Biochemist: The target is a eukaryotic glutaredoxin domain-containing protein: MPAVNPAKELVKENKAIIFSATYCPYCRKAKDVLKSTGAKFKIVEVDVEKKGNELRKGLYSLTGRTSVPAVFVHGKFIGGCNDGPGVVPLQKKGKLVPLLKEAGAL

The starting antibody Fv is: VH: EVQLVQSGAEVKKPGESLKISCKGSGYTFTDYNIGWVRQMPGKGLEWMGIILPYNSEARYSPSFQGQVTISADKSISTAYLQWSSLKASDTAMYYCARLNYDGGREAFDIWGQGTMVTVSS VL: DIQMTQSPSTLSASVGDRVTITCRASQSIYDNLAWYQQRPGKAPKLLIYKISSLESGVPSRFSGSGSGTEFTLTISSLQPDDFATYYCQHFDLLPPLFTFGQGTKVEIK

Folding the sequences together gives this model.
Amino acid sequence: MPAVNPAKELVKENKAIIFSATYCPYCRKAKDVLKSTGAKFKIVEVDVEKKGNELRKGLYSLTGRTSVPAVFVHGKFIGGCNDGPGVVPLQKKGKLVPLLKEAGAL
Amino acid sequence: EVQLVQSGAEVKKPGESLKISCKGSGYTFTDYNIGWVRQMPGKGLEWMGIILPYNSEARYSPSFQGQVTISADKSISTAYLQWSSLKASDTAMYYCARLNYDGGREAFDIWGQGTMVTVSS
Amino acid sequence: DIQMTQSPSTLSASVGDRVTITCRASQSIYDNLAWYQQRPGKAPKLLIYKISSLESGVPSRFSGSGSGTEFTLTISSLQPDDFATYYCQHFDLLPPLFTFGQGTKVEIK
């Protein structure tokens, strides 16, 4: 009997979503980059969520990593802040806004 | 050059207060958290807590909650570790270390040189 | 609470030896496992993060592996500068906790 993956459900339900921790400076930076685009996106602070441990397990299953931030657009993992590739490099290359528009988050 | 420079060694008596410092340079101070790590003589490393310089929030190890105060002054890129009343069992080396989240690290990538604190009658 | 136990506590080795240090977690952990080197009288230095990623400037003779509850640091050919104490460290995201192993001292034989 497969357990429900709450991270996968949240990713499906939202055109753009960031999994974050309140104590993480690079999560703050990633949120600032996303906000600067004008996009609508969901923020999930995993360190204060009731199902935080299930979310961490779900993220590991989806991405192979537990690190935050973890950003998804149109159901696709696009990395964190500076890695995988990450919102900062994508913004610098002019690729972040087109991804958000394609997803309908802009 | 990225570095953390700690205040000098301290020799104190039980019951005295103490505040030691850790100054960061060569990087944007508020982009990283600072951890404090204790090493008792001949012993291993123990994490004490972190300070979030961006908003001055501290998070403590359960073993050190209420035993020390961790703080920062971001205007001078400095973190602090403070005791209100030292005990002989506080004799140890104290390191500050920068917590790097970049690239998924979540590890202490830069360490201060350490501050030796000796508390004896 | 997650505990990190290293083995052996001390090992004796010669220059050129292959050295393996084990770190065991008291319960299964994900990928937040780092290794540090502390030379006598010096501050710790980050070697490896996320189980197997080498920190910049760390020689390629250092490697990390493992999953679940068991993780290893390997030095493929021990050098004079490698006589030191090594610590594993787990980072728990919820809440933010850092747990060090007790250390493994690598001594000259």
């Amino acid at each position: 009997m497969p357990a429900v993956n709450p991270a996968k459900e949240l990713v499906k339900e939202n055109k753009a979503i960031i999994f974050s921790a309140t104590y993480c400076p690079y999560c703050r930076k990633a949120k600032d980059v996303l906000k600067s685009t004008g996009a609508k996106f969901k923020i999930v602070e995993v360190d204060v969520e009731k199902k935080g441990n299930e979310l961490r397990k779900g993220l590991y299953s989806l991405t192979g990593r537990t690190s935050v931030p973890a950003v998804f657009v149109h159901g696709k993992f696009i990395g964190g802040c500076n890695d995988g590739p990450g919102v900062v490099p994508l913004q610098k290359k002019g690729k972040l806004v087109p991804l958000l528009k394609e997803a309908g988050a802009l | 050059e990225v570095q953390l420079v700690q205040s000098g060694a301290e020799v104190k008596k039980p019951g005295e207060s103490l505040k030691i410092s850790c100054k960061g340079s060569g990087y944007t101070f508020t982009d990283y958290n600072i951890g404090w790590v204790r090493q008792m003589p001949g012993k291993g490393l123990e994490w004490m807590g972190i300070i979030l310089p961006y908003n001055s929030e501290a998070r403590y190890s359960p073993s050190f909650q209420g035993q020390v105060t961790i703080s920062a002054d971001k205007s001078i890129s400095t973190a602090y570790l403070q005791w209100s009343s030292l005990k002989a069992s506080d004799t140890a080396m104290y390191y500050c270390a920068r917590l790097n989240y970049d690239g998924g690290r979540e590890a202490f990538d830069i360490w201060g040189q350490g501050t030796m604190v000796t508390v004896s009658s | 609470d997650i505990q990190m136990t290293q083995s052996p506590s001390t090992l004796s080795a010669s220059v050129g030896d292959r050295v393996t240090i084990t770190c065991r977690a008291s319960q299964s952990i994900y990928d937040n496992l780092a290794w540090y080197q502390q030379r006598p009288g010096k501050a710790p230095k980050l070697l490896i993060y996320k189980i197997s990623s080498l920190e910049s400037g760390v020689p390629s003779r250092f490697s990390g592996s493992g999953s679940g509850t068991e993780f290893t640091l390997t030095i493929s050919s021990l050098q004079p500068d490698d006589f030191a104490t090594y610590y594993c460290q787990h980072f728990d995201l919820l809440p933010p906790l850092f747990t060090f192993g007790q250390g493994t001292k690598v001594e000259i034989k």

All structures and binding changes here come from a computer model assessing predicted interfaces, not from measurement.

Numbering each chain sequentially, what does H:Leu52Ile + H:Tyr54Phe + H:Asn55Lys do?

Structural biologist: This mutant is predicted to bind better and becomes the best design so far. In CDR-H2, H:Tyr54 rests against only the target's Arg28, whereas phenylalanine also covers Tyr23, Cys24 and Pro25. H:Ile52 keeps the Tyr23 contact, and H:Lys55 grazes Thr22 (unprefixed residues are the target's). Shedding the hydroxyl may suit this largely nonpolar patch, though no swap is isolated.

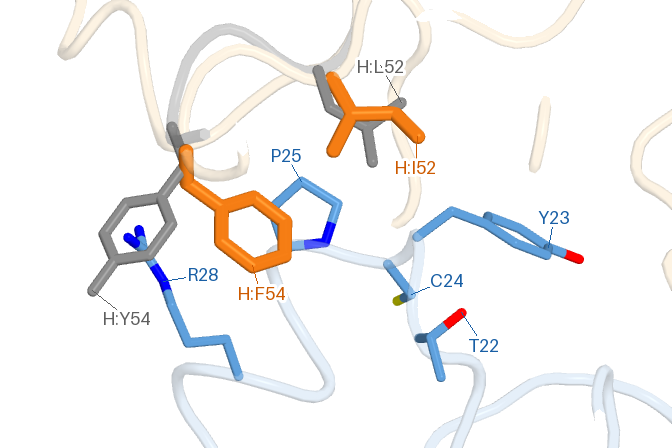
H:Tyr54Phe and H:Leu52Ile beside Tyr23, Pro25 and Arg28, with old side chains gray, new ones orange and target residues blue. The close-ups each come from a single predicted structure, whose polar contacts are dashed; the text goes by what most predictions agree on, which may be fewer bonds.

Biochemist: On that background, what about H:Asn33Met + H:Glu106Tyr + L:Tyr30Glu?

Structural biologist: Predicted affinity is much lower. Methionine loses H:Asn33's hydrogen bond to the Tyr23 backbone. L:Glu30 drops the Lys57 contact and forms a salt bridge with Arg56, while L:Asp92 loses its own. A new bond from H:Tyr106 to the Val68 backbone apparently cannot compensate.

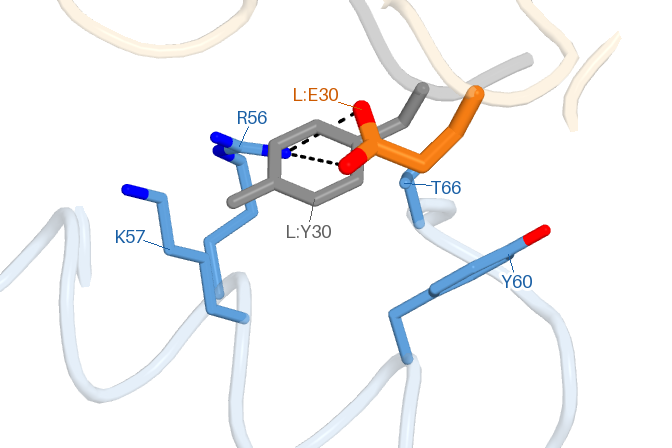
L:Tyr30Glu near Arg56, Lys57, Tyr60 and Thr66.

Biochemist: And H:Asn33Thr + L:Tyr30Ser + L:Leu94Tyr?

Structural biologist: It is a far poorer predicted binder. The same Tyr23 backbone bond disappears, and little L:Ser30 only brushes Thr66, where tyrosine also spans Arg56, Lys57 and Tyr60. L:Tyr94 shifts from Val46, Gly52 and Asn53 toward Val48 and Glu49.

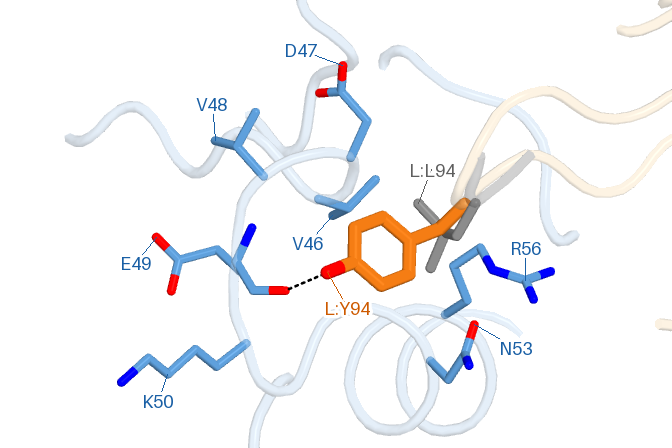
L:Leu94Tyr near Val46, Asp47, Val48 and Glu49.

Biochemist: How does H:Phe54Val + H:Arg105Ile + H:Glu106Ile fare?

Structural biologist: It is predicted to bind much worse. Valine keeps only Arg28 from the ring's patch, probably for lack of reach. H:Ile106 gives up Ser67, which also loses its hydrogen bond from L:Lys50. Neither residue at H:105 makes steady contact.

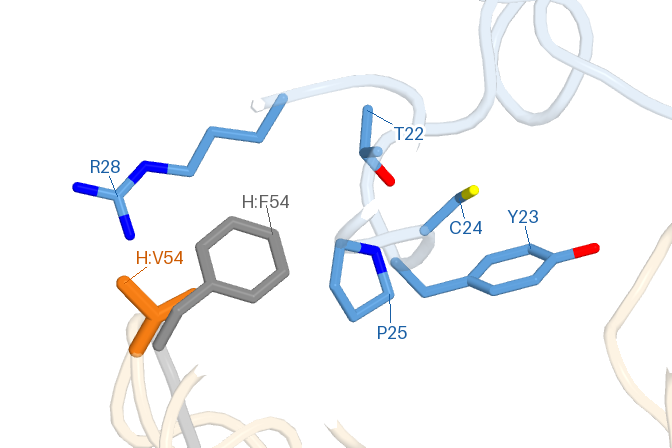
H:Phe54Val beside Tyr23, Cys24, Pro25 and Arg28.

Biochemist: What about H:Asp102Phe + L:Asn32Ala + L:Leu93Tyr?

Structural biologist: The combination is predicted to be harmful. Phenylalanine and alanine lack polar side chains, so the hydrogen bonds from H:Asp102 to Asn82 and L:Asn32 to Thr66 vanish. L:Tyr93 bonds to the Thr66 backbone but stops packing against Tyr23.

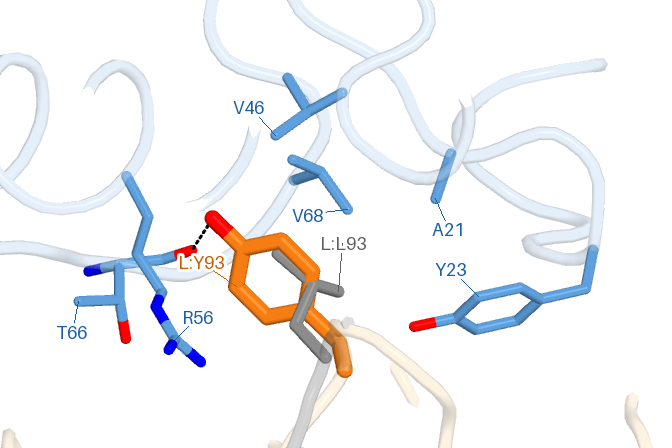
L:Leu93Tyr among Tyr23, Val46, Arg56, Thr66 and Val68.

Biochemist: And H:Ile52Phe + L:Phe91Tyr + L:Asp92Asn?

Structural biologist: Predicted affinity is lower. H:Phe52 still meets Tyr23, but L:Tyr91 hardly reaches it. Neutral L:Asn92 turns the Arg56 salt bridge into a hydrogen bond, plausibly a weaker attraction.

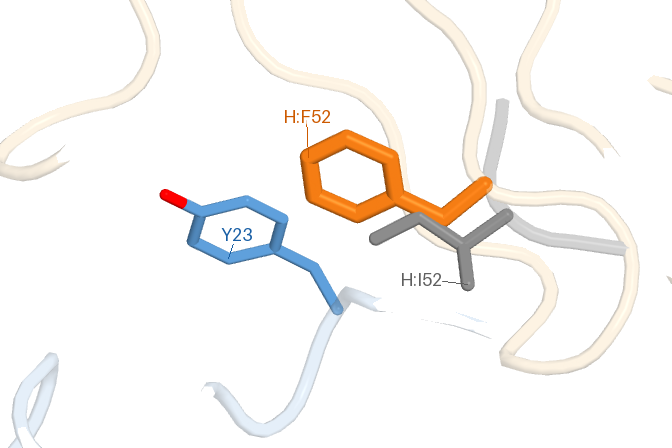
H:Ile52Phe next to Tyr23.

Biochemist: What happens with H:Glu106Met + L:Leu94Asn?

Structural biologist: The pair is predicted to be harmless, but brings no gain and is not kept. Methionine still lies against Ser67, although L:Lys50's bond there goes. L:Asn94 exchanges the Gly52 and Asn53 contacts for a hydrogen bond to the Val46 backbone, perhaps an even trade.

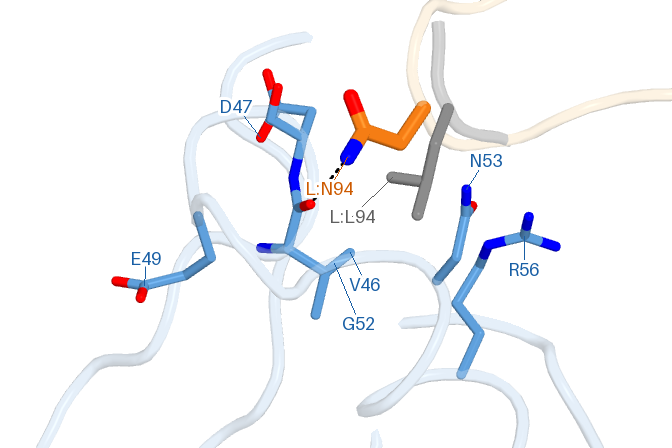
L:Leu94Asn near Val46, Asp47, Gly52 and Asn53.

Biochemist: How about H:Asp31Asn + H:Phe54Pro + L:Asp92Glu?

Structural biologist: This mutant is predicted to bind far worse. Neutralizing H:Asp31 removes salt bridges to Arg28 and Lys29, and H:Pro54 lets go of Tyr23, Cys24 and Pro25. L:Glu92 preserves the Arg56 bridge, so the heavy-chain swaps seem the likelier causes.

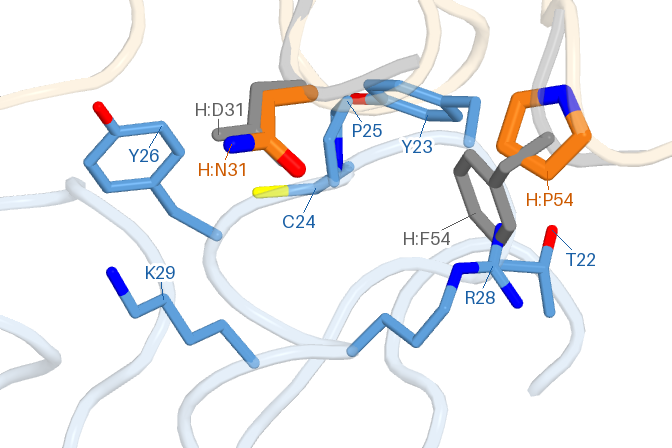
H:Phe54Pro and H:Asp31Asn near Pro25, Tyr26, Arg28 and Lys29.

Biochemist: And H:Phe54Val + H:Glu106Ile + L:Leu93Pro?

Structural biologist: It is a poorer predicted binder. Again H:Val54 reaches only Arg28 and H:Ile106 leaves Ser67. L:Pro93 retains the backbone hydrogen bond to Tyr23 but no longer nestles against that ring or Val68, and L:Asn32's bond to Thr66 breaks.

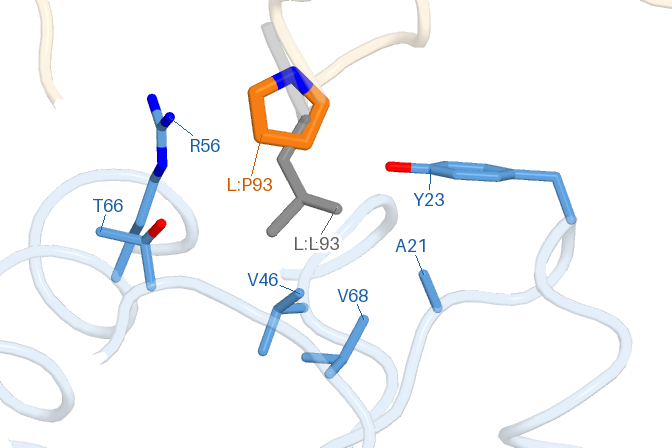
L:Leu93Pro among Tyr23, Arg56 and Val68.

Biochemist: What does H:Arg59Lys + H:Asp102Gly + L:Leu94Phe do?

Structural biologist: It lowers predicted affinity. Lysine keeps H:Arg59's charge but loses its hydrogen bond to Thr22, while glycine loses H:Asp102's bond to Asn82. Although larger than leucine, L:Phe94 contacts only Asp47.

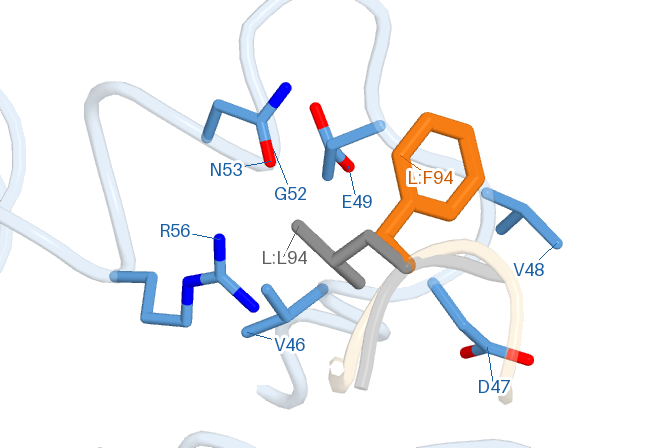
L:Leu94Phe near Val46, Asp47 and Asn53.

Biochemist: And H:Phe54Pro + L:Leu94Phe?

Structural biologist: Together they are predicted to be very harmful. Here L:Phe94 keeps most of leucine's contacts, missing Asn53, while H:Pro54 merely skims Arg28. That suggests the missing H:Phe54 ring is the main cost.

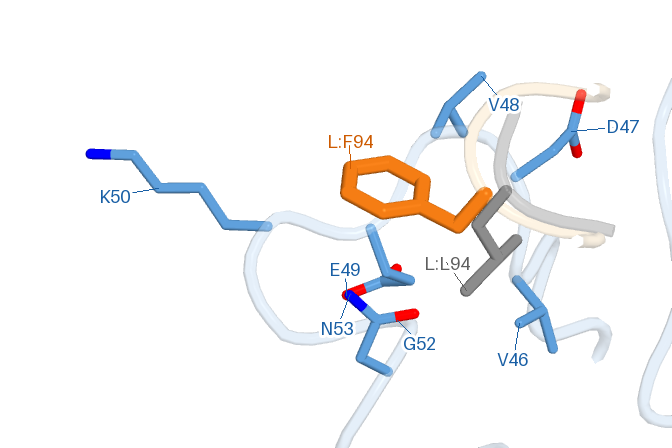
L:Leu94Phe beside Val46, Asp47 and Gly52.

Biochemist: What about H:Leu99Phe + L:Leu93Ile + L:Pro96Gly?

Structural biologist: Predicted affinity is higher, making this the best design so far. L:Ile93 keeps the backbone bond to Tyr23 and sits against Arg56 and Thr66. L:Gly96 largely withdraws from Tyr23, and H:99 has no steady contact before or after. The benefit may be indirect: H:Arg59 gains Tyr23 packing and an Asp47 salt bridge, and H:Glu106 a hydrogen bond to Ser67.

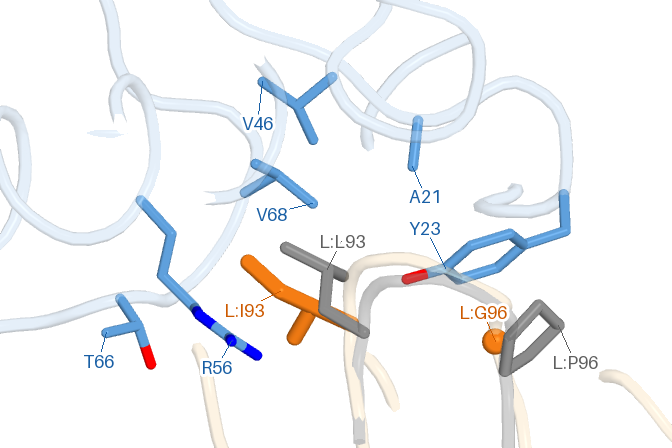
L:Leu93Ile and L:Pro96Gly near Tyr23, Arg56 and Thr66.

Biochemist: Building on that, how does H:Tyr101Glu + H:Gly104His + L:Tyr30Phe fare?

Structural biologist: It is predicted to bind about as well, and is not carried forward. H:Glu101 loses Pro25, while H:His104 meets Arg65 and bonds to Ser67, possibly offsetting that. L:Phe30 covers tyrosine's contacts, suggesting the ring matters more than the hydroxyl.

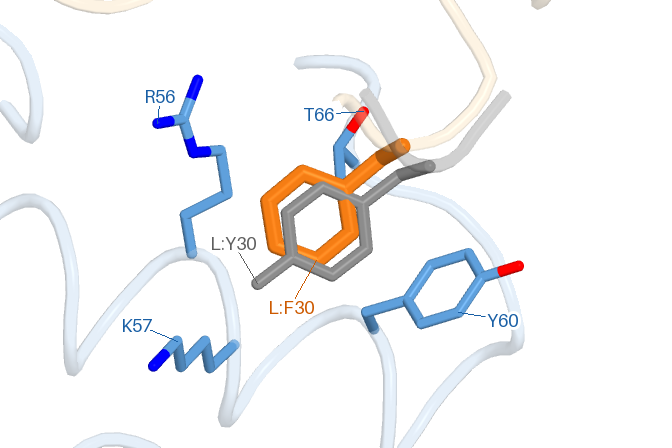
L:Tyr30Phe beside Arg56, Lys57, Tyr60 and Thr66.

Biochemist: And H:Gly103Ser + L:Pro95Lys?

Structural biologist: This is a better predicted binder, and both swaps stay. In CDR-H3, serine settles against Asp83, which glycine only grazes. L:Lys95 loses proline's faint touch on Tyr23, while nearby L:Ile93 trades Thr66 for Ser67 and Val68. Removing proline may let CDR-L3 adjust, but either swap could be responsible.

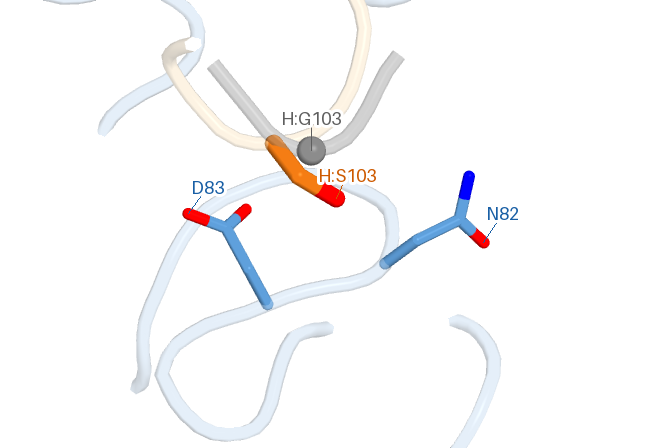
H:Gly103Ser near Asn82 and Asp83.

Biochemist: What does adding H:Lys55Arg + H:Ser103Ile + H:Gly104Arg do?

Structural biologist: The mutant is predicted to bind worse than the best design so far. H:Ile103 adds contacts with Arg65 and Ser67, but H:Arg104 finds no steady partner and H:Asp102 loses Asn82, perhaps because bulk distorts the loop. H:Arg55 also lacks lysine's hydrogen bond to the Thr22 backbone.

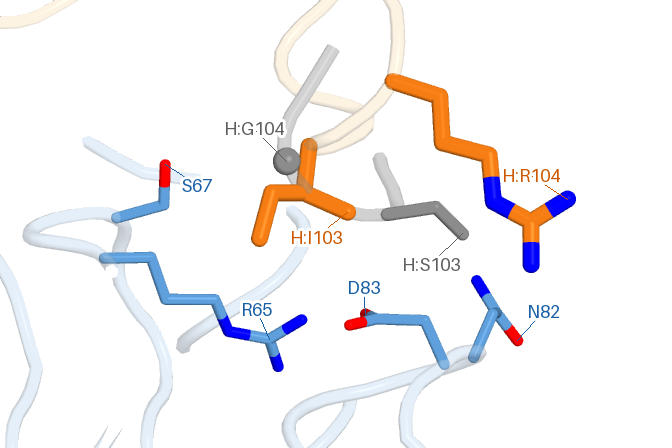
H:Ser103Ile and H:Gly104Arg near Arg65, Ser67, Asn82 and Asp83.

Biochemist: Which design is best overall?

Structural biologist: The one carrying H:Leu52Ile + H:Tyr54Phe + H:Asn55Lys + H:Leu99Phe + H:Gly103Ser + L:Leu93Ile + L:Pro95Lys + L:Pro96Gly. It is predicted to bind far better than the start, with a confidently modelled interface: VH: EVQLVQSGAEVKKPGESLKISCKGSGYTFTDYNIGWVRQMPGKGLEWMGIIIPFKSEARYSPSFQGQVTISADKSISTAYLQWSSLKASDTAMYYCARFNYDSGREAFDIWGQGTMVTVSS VL: DIQMTQSPSTLSASVGDRVTITCRASQSIYDNLAWYQQRPGKAPKLLIYKISSLESGVPSRFSGSGSGTEFTLTISSLQPDDFATYYCQHFDILKGLFTFGQGTKVEIK

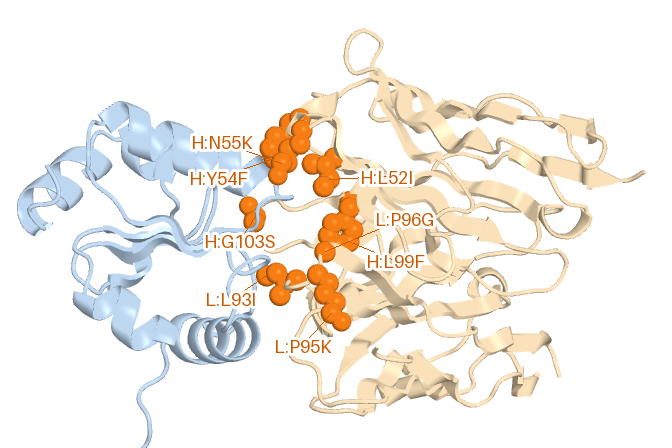
The final complex, with the target pale blue, the binder pale orange and changed side chains as orange spheres.

Biochemist: So what does this target want from a binder?

Structural biologist: The swaps come in groups, so individual preferences are inferences. The predictions favor surrounding Tyr23 through Pro25 with aromatic and nonpolar side chains: H:Phe54, H:Ile52, H:Tyr101 and L:Phe91. They also favor a ring at L:30 against the helix carrying Tyr60, and a branched aliphatic residue at L:93. At L:94, leucine or asparagine appears acceptable.

Around these, the preferred partners are acids at H:31 and L:92 for Lys29 and Arg56, and arginine at H:59 for Thr22 and Asp47. Hydrogen bonds from H:Asn33, H:Lys55, H:Asp102 and L:Asn32 look worth preserving, as does a small serine at H:103.

The predictions argue against shrinking H:Phe54 to valine or proline, neutralizing those acids, putting aromatics at L:94, or giving up hydrogen bonds for extra bulk.